Designing a nanobody against a bacterial GAF domain

The target was a GAF domain-containing protein from Actinomycetota, or possibly one domain of it. Its site was a largely helical surface, with a nonpolar patch beside acidic side chains and flexible-looking loop regions nearby.

Target sequence: MSTPDADELLRQAVATLAVREDCAWAGIFFVEEDRLVLGPEAGTPDPGRRTTVPVVWRDTRVAELAADGAVDPADLETVAAEIADLCLVGWDTGGESWES

Starting nanobody: EVQLVESGGGLVQPGGSLRLSCTTSTSLIFLYDLGWYRQAPGKQRELVASIDYDGDTEYADSMKGRFTISRDNARNTVFLEMNNLTTEDTAVYYCNADRVIRLGGRLNYWGQGTQVTVSS

Here is the predicted structure of the unmutated complex.
């Protein structure tokens, strides 16, 4: 069977986070052309309780992972490290730099 | 940091069965290839069974038909069901989670092991 679709895996990641009792919502914001663009998300937003950690691949912030609730930032940092290579989708498919 | 904890080892008579469990601290076990390895005294660690993210399994030849690996992604757990055990199966059994990522990166974690002893 082929390599799983990065978008599907990222949707599963945020859905899994949002099932946690300490997490009301989780989302990934991709870095696209100097903007943050919300991609996969799950749960019910509660922005006043938001914790955000950078998703970094090779010293470059490629996305931000956010969770609303009481999720330990260290847990979010672990998830960010686990998904960093999957967050390159915007860099491979939507970035003008690859086609210019 | 992902932590893996094995359980279910112990003393069993030849011909007996055991079920090993490995629980993980990651929320995202579904990203990983999972495996069981074993190491007997004086021997090198060897693959027993593996199960990839799609659920495809691989077994060392001597374990085929006797051992079954399975995964429960909802509980972040991997299992090894061992049947028809012999004294040759005596070893410390280790859980492994492994994921190759872009540009040669790797996420690879090991448990501390659980002892299985097959003896009369």
């Amino acid at each position: 069977m082929s390599t799983p679709d990065a978008d599907e895996l990222l949707r599963q990641a945020v859905a899994t986070l949002a099932v946690r009792e300490d997490c009301a919502w989780a989302g990934i914001f991709f870095v696209e052309e100097d903007r943050l663009v919300l991609g996969p998300e799950a749960g019910t937003p509660d922005p006043g309780r938001r914790t955000t950690v950078p998703v970094v691949w090779r010293d470059t912030r490629v996305a931000e992972l956010a969770a609303d609730g009481a999720v330990d930032p260290a847990d979010l940092e672990t998830v960010a490290a686990e998904i960093a290579d999957l967050c390159l989708v915007g860099w491979d498919t939507g970035g003008e730099s690859w086609e210019s | 940091e992902v932590q893996l904890v094995e359980s279910g080892g112990g003393l069993v008579q030849p011909g007996g069965s055991l079920r090993l469990s490995c629980t993980t601290s990651t929320s995202l076990i579904f990203l990983y290839d999972l495996g069981w390895y074993r190491q007997a005294p004086g021997k090198q660690r060897e693959l027993v069974a593996s199960i990839d993210y799609d659920g495809d399994t691989e077994y060392a030849d001597s374990m085929k038909g006797r051992f079954t690996i399975s995964r429960d992604n909802a509980r972040n757990t991997v299992f090894l069901e061992m049947n028809n055990l012999t004294t040759e199966d005596t070893a410390v059994y280790y859980c492994n989670a492994d994921r190759v990522i872009r540009l040669g990166g790797r996420l690879n974690y090991w448990g501390q092991g659980t002892q299985v002893t097959v003896s009369s």

Residues are numbered sequentially along each chain, not by an antibody scheme. All structures and binding effects described here were predicted by computer, and none was measured at the bench. Each variant was compared with the baseline, the best design up to that point.

The first variant put leucine in place of the binder's Arg99 and isoleucine in place of Arg102, both in CDR3. Arg99 had formed a salt bridge with target Asp85 and a hydrogen bond to the Glu82 backbone, while Arg102 lay against Asp85 and Leu88. Computed binding went down sharply. No reliable pose emerged, perhaps because two positive charges had been removed from beside an acidic surface.

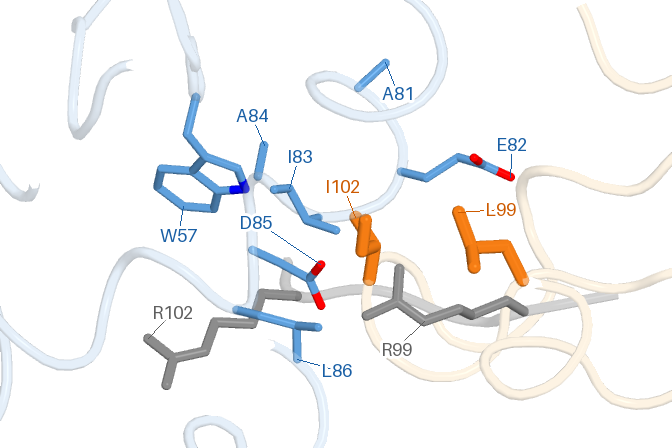
Leucine at 99 and isoleucine at 102 overlaid on the baseline pose near target Glu82 and Asp85, with old side chains gray, new ones orange and target residues blue. The close-ups each come from a single predicted structure, whose polar contacts are dashed; the text follows the consensus of the predictions, so the two can differ.

In CDR1, glycine in place of Ser27 came with arginine in place of Tyr32. The serine had hydrogen-bonded to target Arg20, and the tyrosine had both hydrogen-bonded to and rested on target Glu82. Computed binding went far down. The pose was uncertain and the swaps could not be separated, but offering the glutamate an opposite charge was evidently not enough.

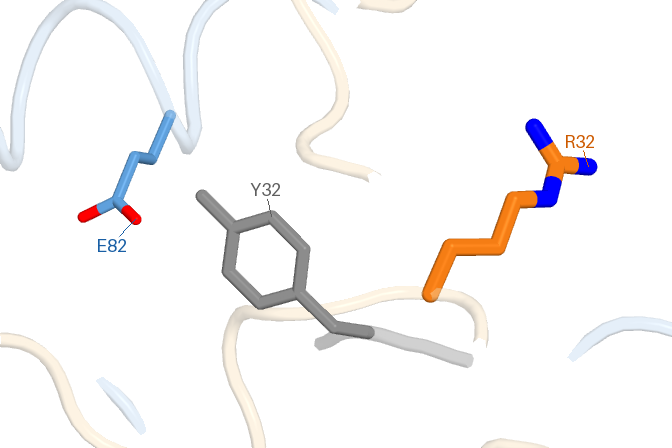
Arginine in place of Tyr32, overlaid on the baseline pose beside target Glu82.

Next came glutamine in place of Thr26 in CDR1 and leucine in place of Tyr53 in CDR2. Thr26 had hydrogen-bonded to target Glu82, while Tyr53 bonded to the target's Ser2 backbone and covered Pro4. Computed binding went down, and the placement became doubtful. Leucine has no hydroxyl to donate a hydrogen bond and glutamine may have been too long, so either could have contributed.

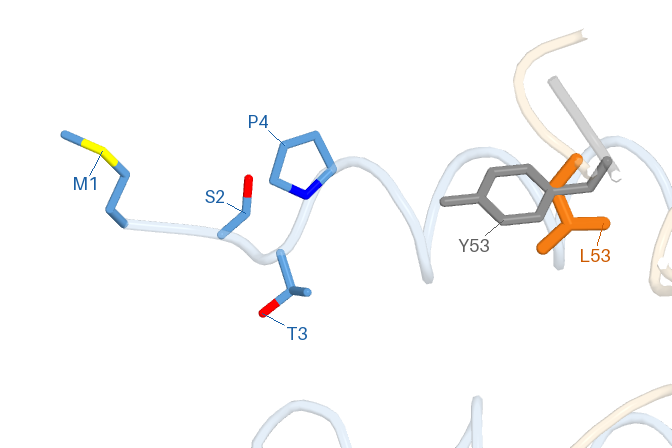
Leucine in place of Tyr53, near target Met1 through Pro4.

Another variant had lysine in place of the binder's Leu28 and histidine in place of Ile101. Leu28 had nestled among target Ala13, Thr16, Val79 and Glu82, and Ile101 had touched Asp85. The result was a large drop in computed binding, with no dependable pose. A charge in that mostly nonpolar niche was a plausible cause, though the histidine may have shared the blame.

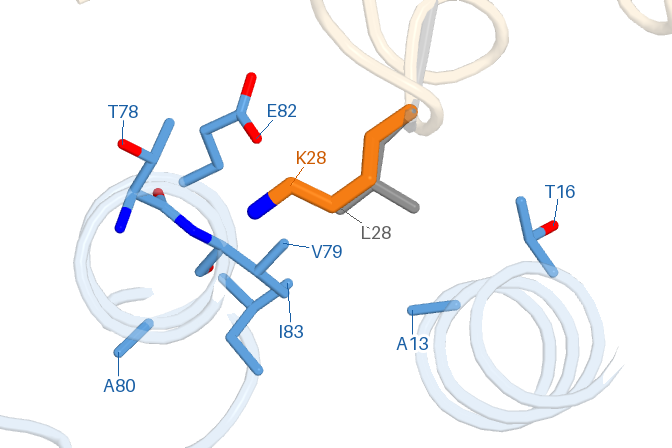
Lysine in place of Leu28, overlaid on the baseline pose among target Ala13, Thr16, Val79 and Glu82.

Histidine in place of the binder's Tyr32, a partner of target Glu82, was then tested alone. Computed binding went down steeply, and the complex could not be modelled with confidence. The shorter ring probably could not match tyrosine's combination of packing and a far-reaching hydroxyl.

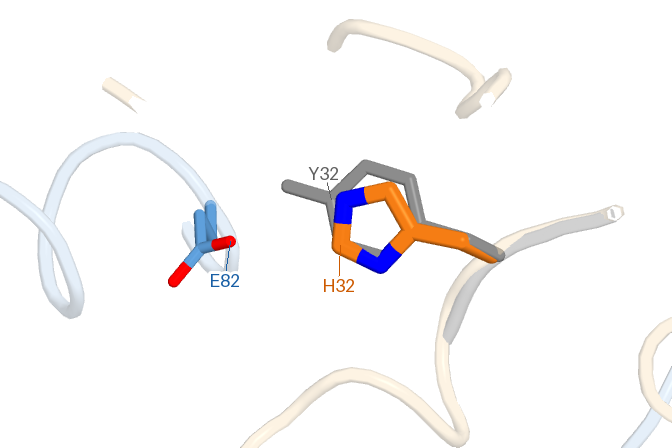
Histidine in place of Tyr32, overlaid on the baseline pose next to target Glu82.

Serine in place of the binder's Leu31 was paired with lysine in place of Arg102. The leucine had contacted target Leu9 and Glu82, and the arginine Asp85 and Leu88. Computed binding went down. No trustworthy pose was found, but lysine kept the charge whereas serine gave up nonpolar bulk, making position 31 the likelier cause.

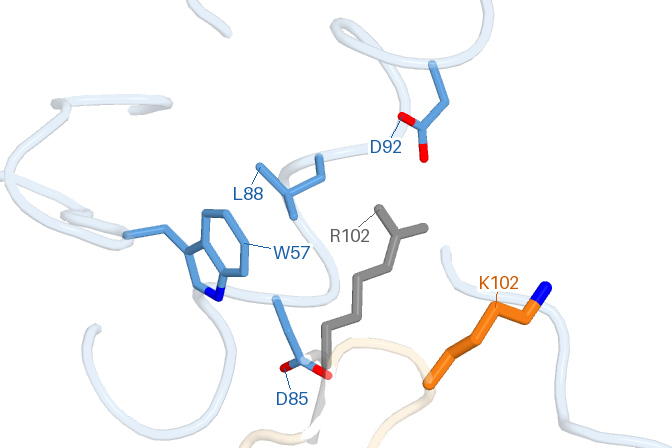
Lysine in place of Arg102, overlaid on the baseline pose near target Asp85 and Leu88.

Lysine in place of Arg102, the binder residue lying on target Asp85 and Leu88, was also tried by itself. Computed binding held about level, and the swap was not kept. The lysine still lay against Asp85 and made a backbone hydrogen bond with it. This tolerance pointed to the loss of Leu31 as the problem in the preceding pair.

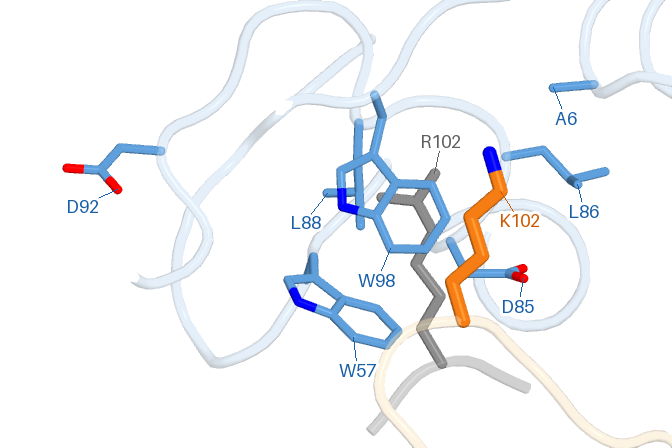
Lysine in place of Arg102, with target Asp85, Leu86 and Leu88 nearby.

Back in CDR1, histidine in place of Phe30 altered a ring that had sat on target Leu9, Gln12 and Ala13. Computed binding went down a long way, leaving no convincing pose. A smaller, more polar ring likely covered this helical face poorly.

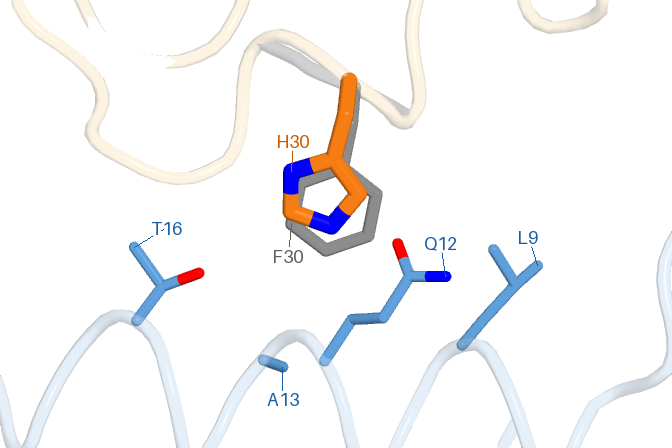
Histidine in place of Phe30, overlaid on the baseline pose by target Leu9, Gln12 and Ala13.

Leucine in place of the binder's Arg99 returned, now with valine in place of Leu103. Arg99 had engaged target Asp85 and Glu82, while Leu103 touched Trp57 and made a backbone hydrogen bond with Arg58. Computed binding went down heavily, and the pose was unresolved. Both variants lacking Arg99 had suffered, which suggested that its salt bridge mattered, although neither isolated it.

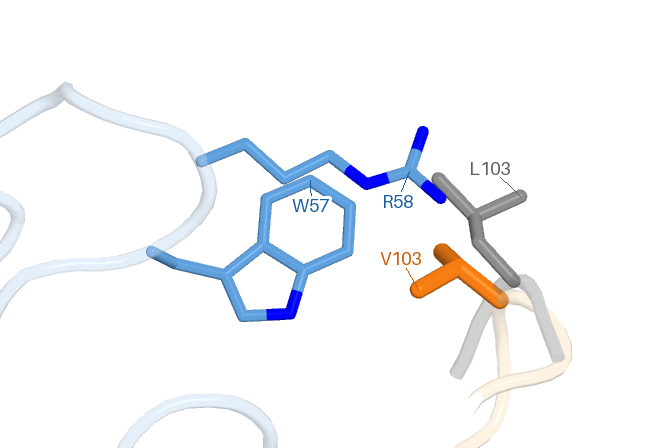
Valine in place of Leu103, overlaid on the baseline pose near target Trp57 and Arg58.

With leucine in place of Phe30, the binder offered a different side chain to target Leu9, Gln12 and Ala13. Here computed binding went far down, again without a secure pose. Taken with the histidine result, this implied that neither a ring nor hydrophobicity sufficed alone, and that the site favored a broad nonpolar face.

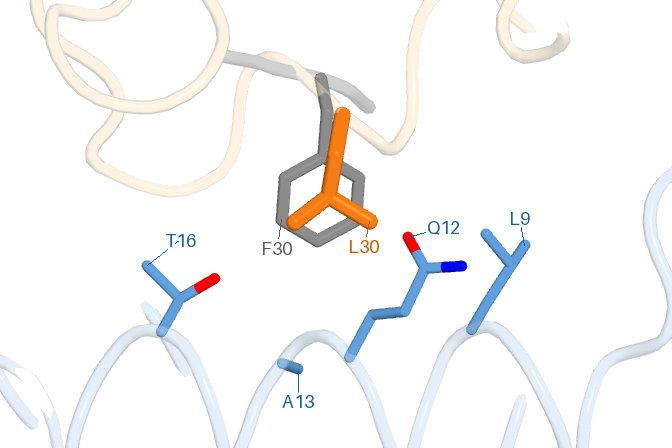
Leucine in place of Phe30, beside target Leu9, Gln12, Ala13 and Thr16.

Aspartate in place of Asn108 changed a CDR3 residue that had no consistent contact with the target. Computed binding went up, and this variant became the baseline. The aspartate also stayed clear of the target, but binder Arg102 now reached target Leu86, and binder Leu103 reached Leu88 and Trp98. The effect was presumably indirect, through the shape of the loop.

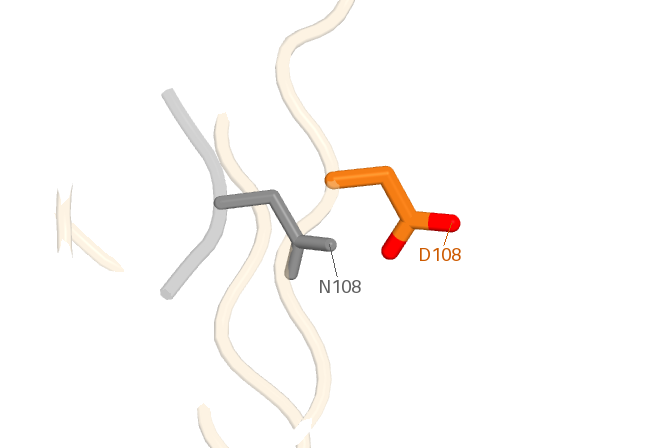
Aspartate in place of Asn108, with no target residue close enough to be drawn.

On that baseline, asparagine in place of the binder's Asp54 accompanied leucine in place of Ile101. Asp54 had only grazed target Ser2, and Ile101 now lay on Trp57 and Asp85. Computed binding stayed about the same, so neither swap was carried forward. Both new residues kept the old contacts, as might be expected of such similar shapes. Elsewhere, binder Ser27 regained its bond to target Arg20, and Tyr32 settled against Glu82 as Leu28 left it.

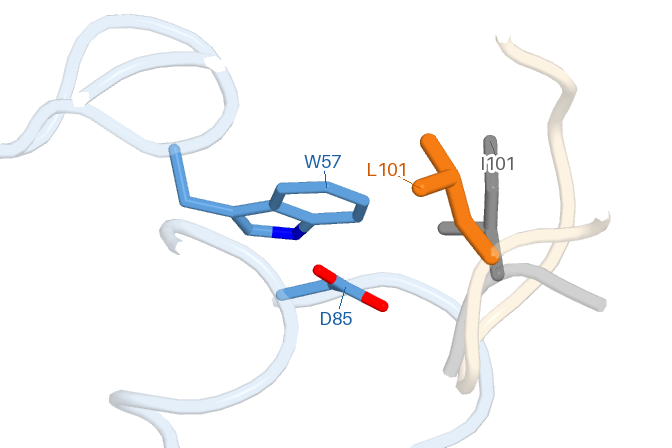
Leucine in place of Ile101, next to target Trp57 and Asp85.

Asparagine in place of Asp54, at the fringe near target Ser2, was next combined with glycine in place of Arg102. In the baseline, that arginine touched target Ala6, Asp85 and Leu86 and made a backbone hydrogen bond with Asp85. Computed binding went down. The pose shifted, with the asparagine just brushing Met1 and the glycine hardly meeting Asp85. The arginine's packing had apparently been lost with nothing to replace it.

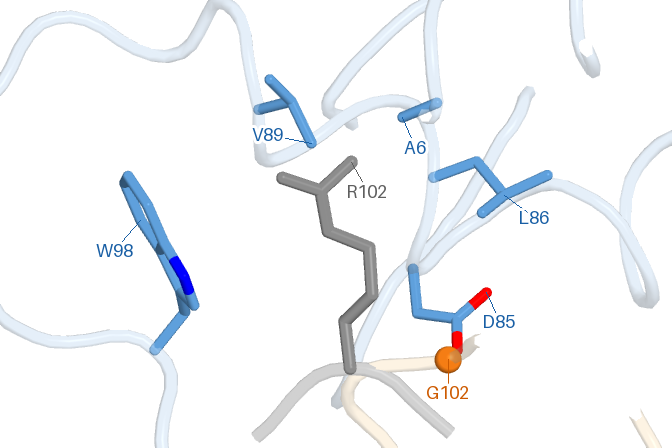
Glycine in place of Arg102, near target Ala6, Asp85 and Leu86.

Glycine in place of Arg102 was then joined by proline in place of Leu107. The arginine had the same target partners, Ala6, Asp85 and Leu86, while the leucine by now had no lasting contact. Computed binding went up, and both swaps entered the baseline. In a shifted pose, Gly102 formed a backbone-to-backbone hydrogen bond with target Glu99. Binder Val100 reached target Pro4, Leu103 packed against Asp85 and bonded to it through the backbone, and Ile101 left Trp57 and Asp85. Proline made no steady contact itself, but may have restrained the loop in a shape that could exploit glycine's flexibility.

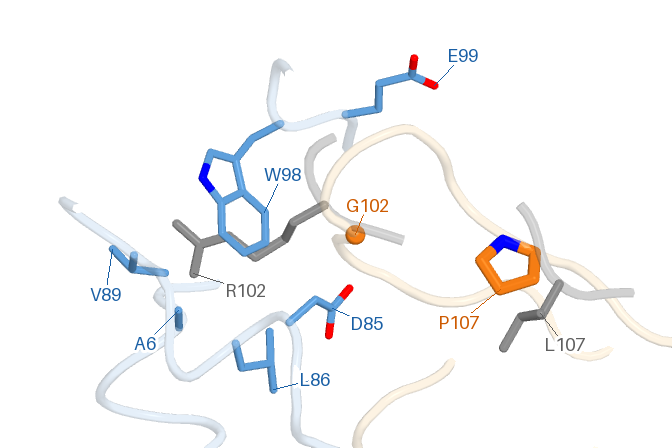
Glycine in place of Arg102 and proline in place of Leu107, with target Asp85, Leu86, Trp98 and Glu99.

The following variant had glutamate in place of the binder's Asp98 and leucine in place of Ile101. The aspartate had no regular target partner, and the isoleucine now rested on target Trp98. Computed binding went up by a wide margin, and the pair was kept. Leu101 fitted among target Pro4, Ala6, Leu9, Leu86 and Trp98, while the glutamate stayed off the interface. Leucine's shape probably suited this nonpolar pocket, which position 101 had not faced when the same swap was tried earlier. An indirect contribution from the glutamate could not be excluded.

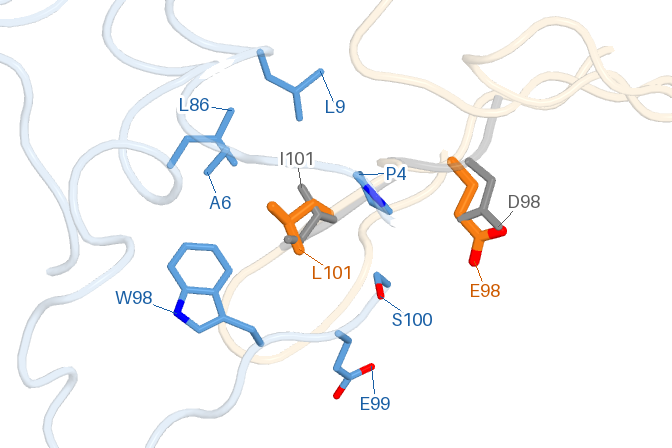
Leucine in place of Ile101 and glutamate in place of Asp98, with target Pro4, Ala6, Leu9, Leu86 and Trp98.

Asparagine in place of the binder's Arg106 shortened a side chain that had lain along target Glu99 and Ser100. Computed binding went down sharply. Asparagine still touched Glu99 but no longer reached Ser100, so the arginine's length, and perhaps its charge near this acidic tail, seemed important.

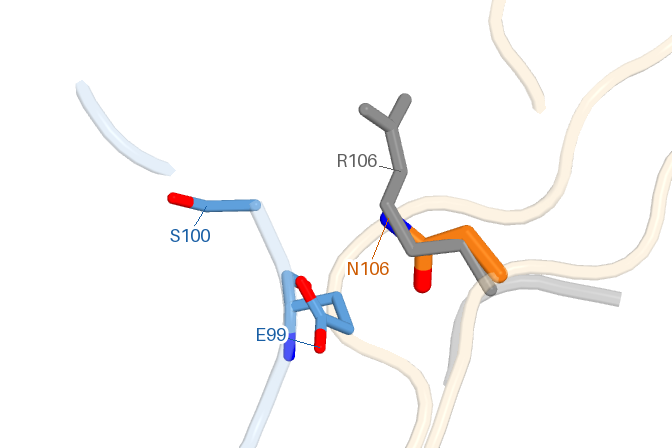
Asparagine in place of Arg106, beside target Glu99 and Ser100.

The best design was therefore the baseline carrying Glu98, Leu101, Gly102, Pro107 and Asp108, all in CDR3. Its computed binding was far above that of the start, and its interface was predicted with confidence.

Final nanobody: EVQLVESGGGLVQPGGSLRLSCTTSTSLIFLYDLGWYRQAPGKQRELVASIDYDGDTEYADSMKGRFTISRDNARNTVFLEMNNLTTEDTAVYYCNAERVLGLGGRPDYWGQGTQVTVSS

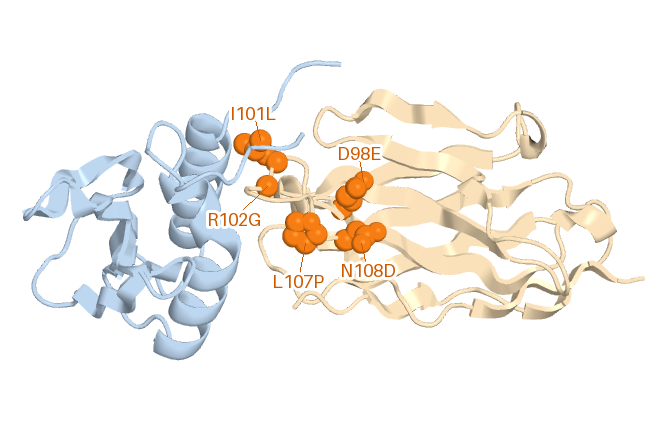
The whole final complex, with the target pale blue, the binder pale orange and side chains that differ from the start as orange spheres.

For this target, the predictions favored nonpolar coverage of the helical face around Leu9 and Ala13 by binder Leu28, Phe30 and Leu31, with the clearest case for phenylalanine at 30. Around target Glu82 and Asp85 they favored hydrogen-bond donors and a positive charge, supplied by binder Thr26, Tyr32 and Arg99. Binder Tyr53 held the target's N-terminus, though its role was never tested alone.

In CDR3, they favored leucine at 101 in the pocket by target Leu86 and Trp98, Leu103 against Trp57, Leu88 and the C-terminal tail, and a long basic residue at 106. Glycine at 102 was favored alongside proline at 107, a reminder that residues off the interface could still matter. The changes to avoid, by these predictions, were smaller or more polar residues on the nonpolar patch, replacement of Tyr32, and removal of the arginines at 99 and 106.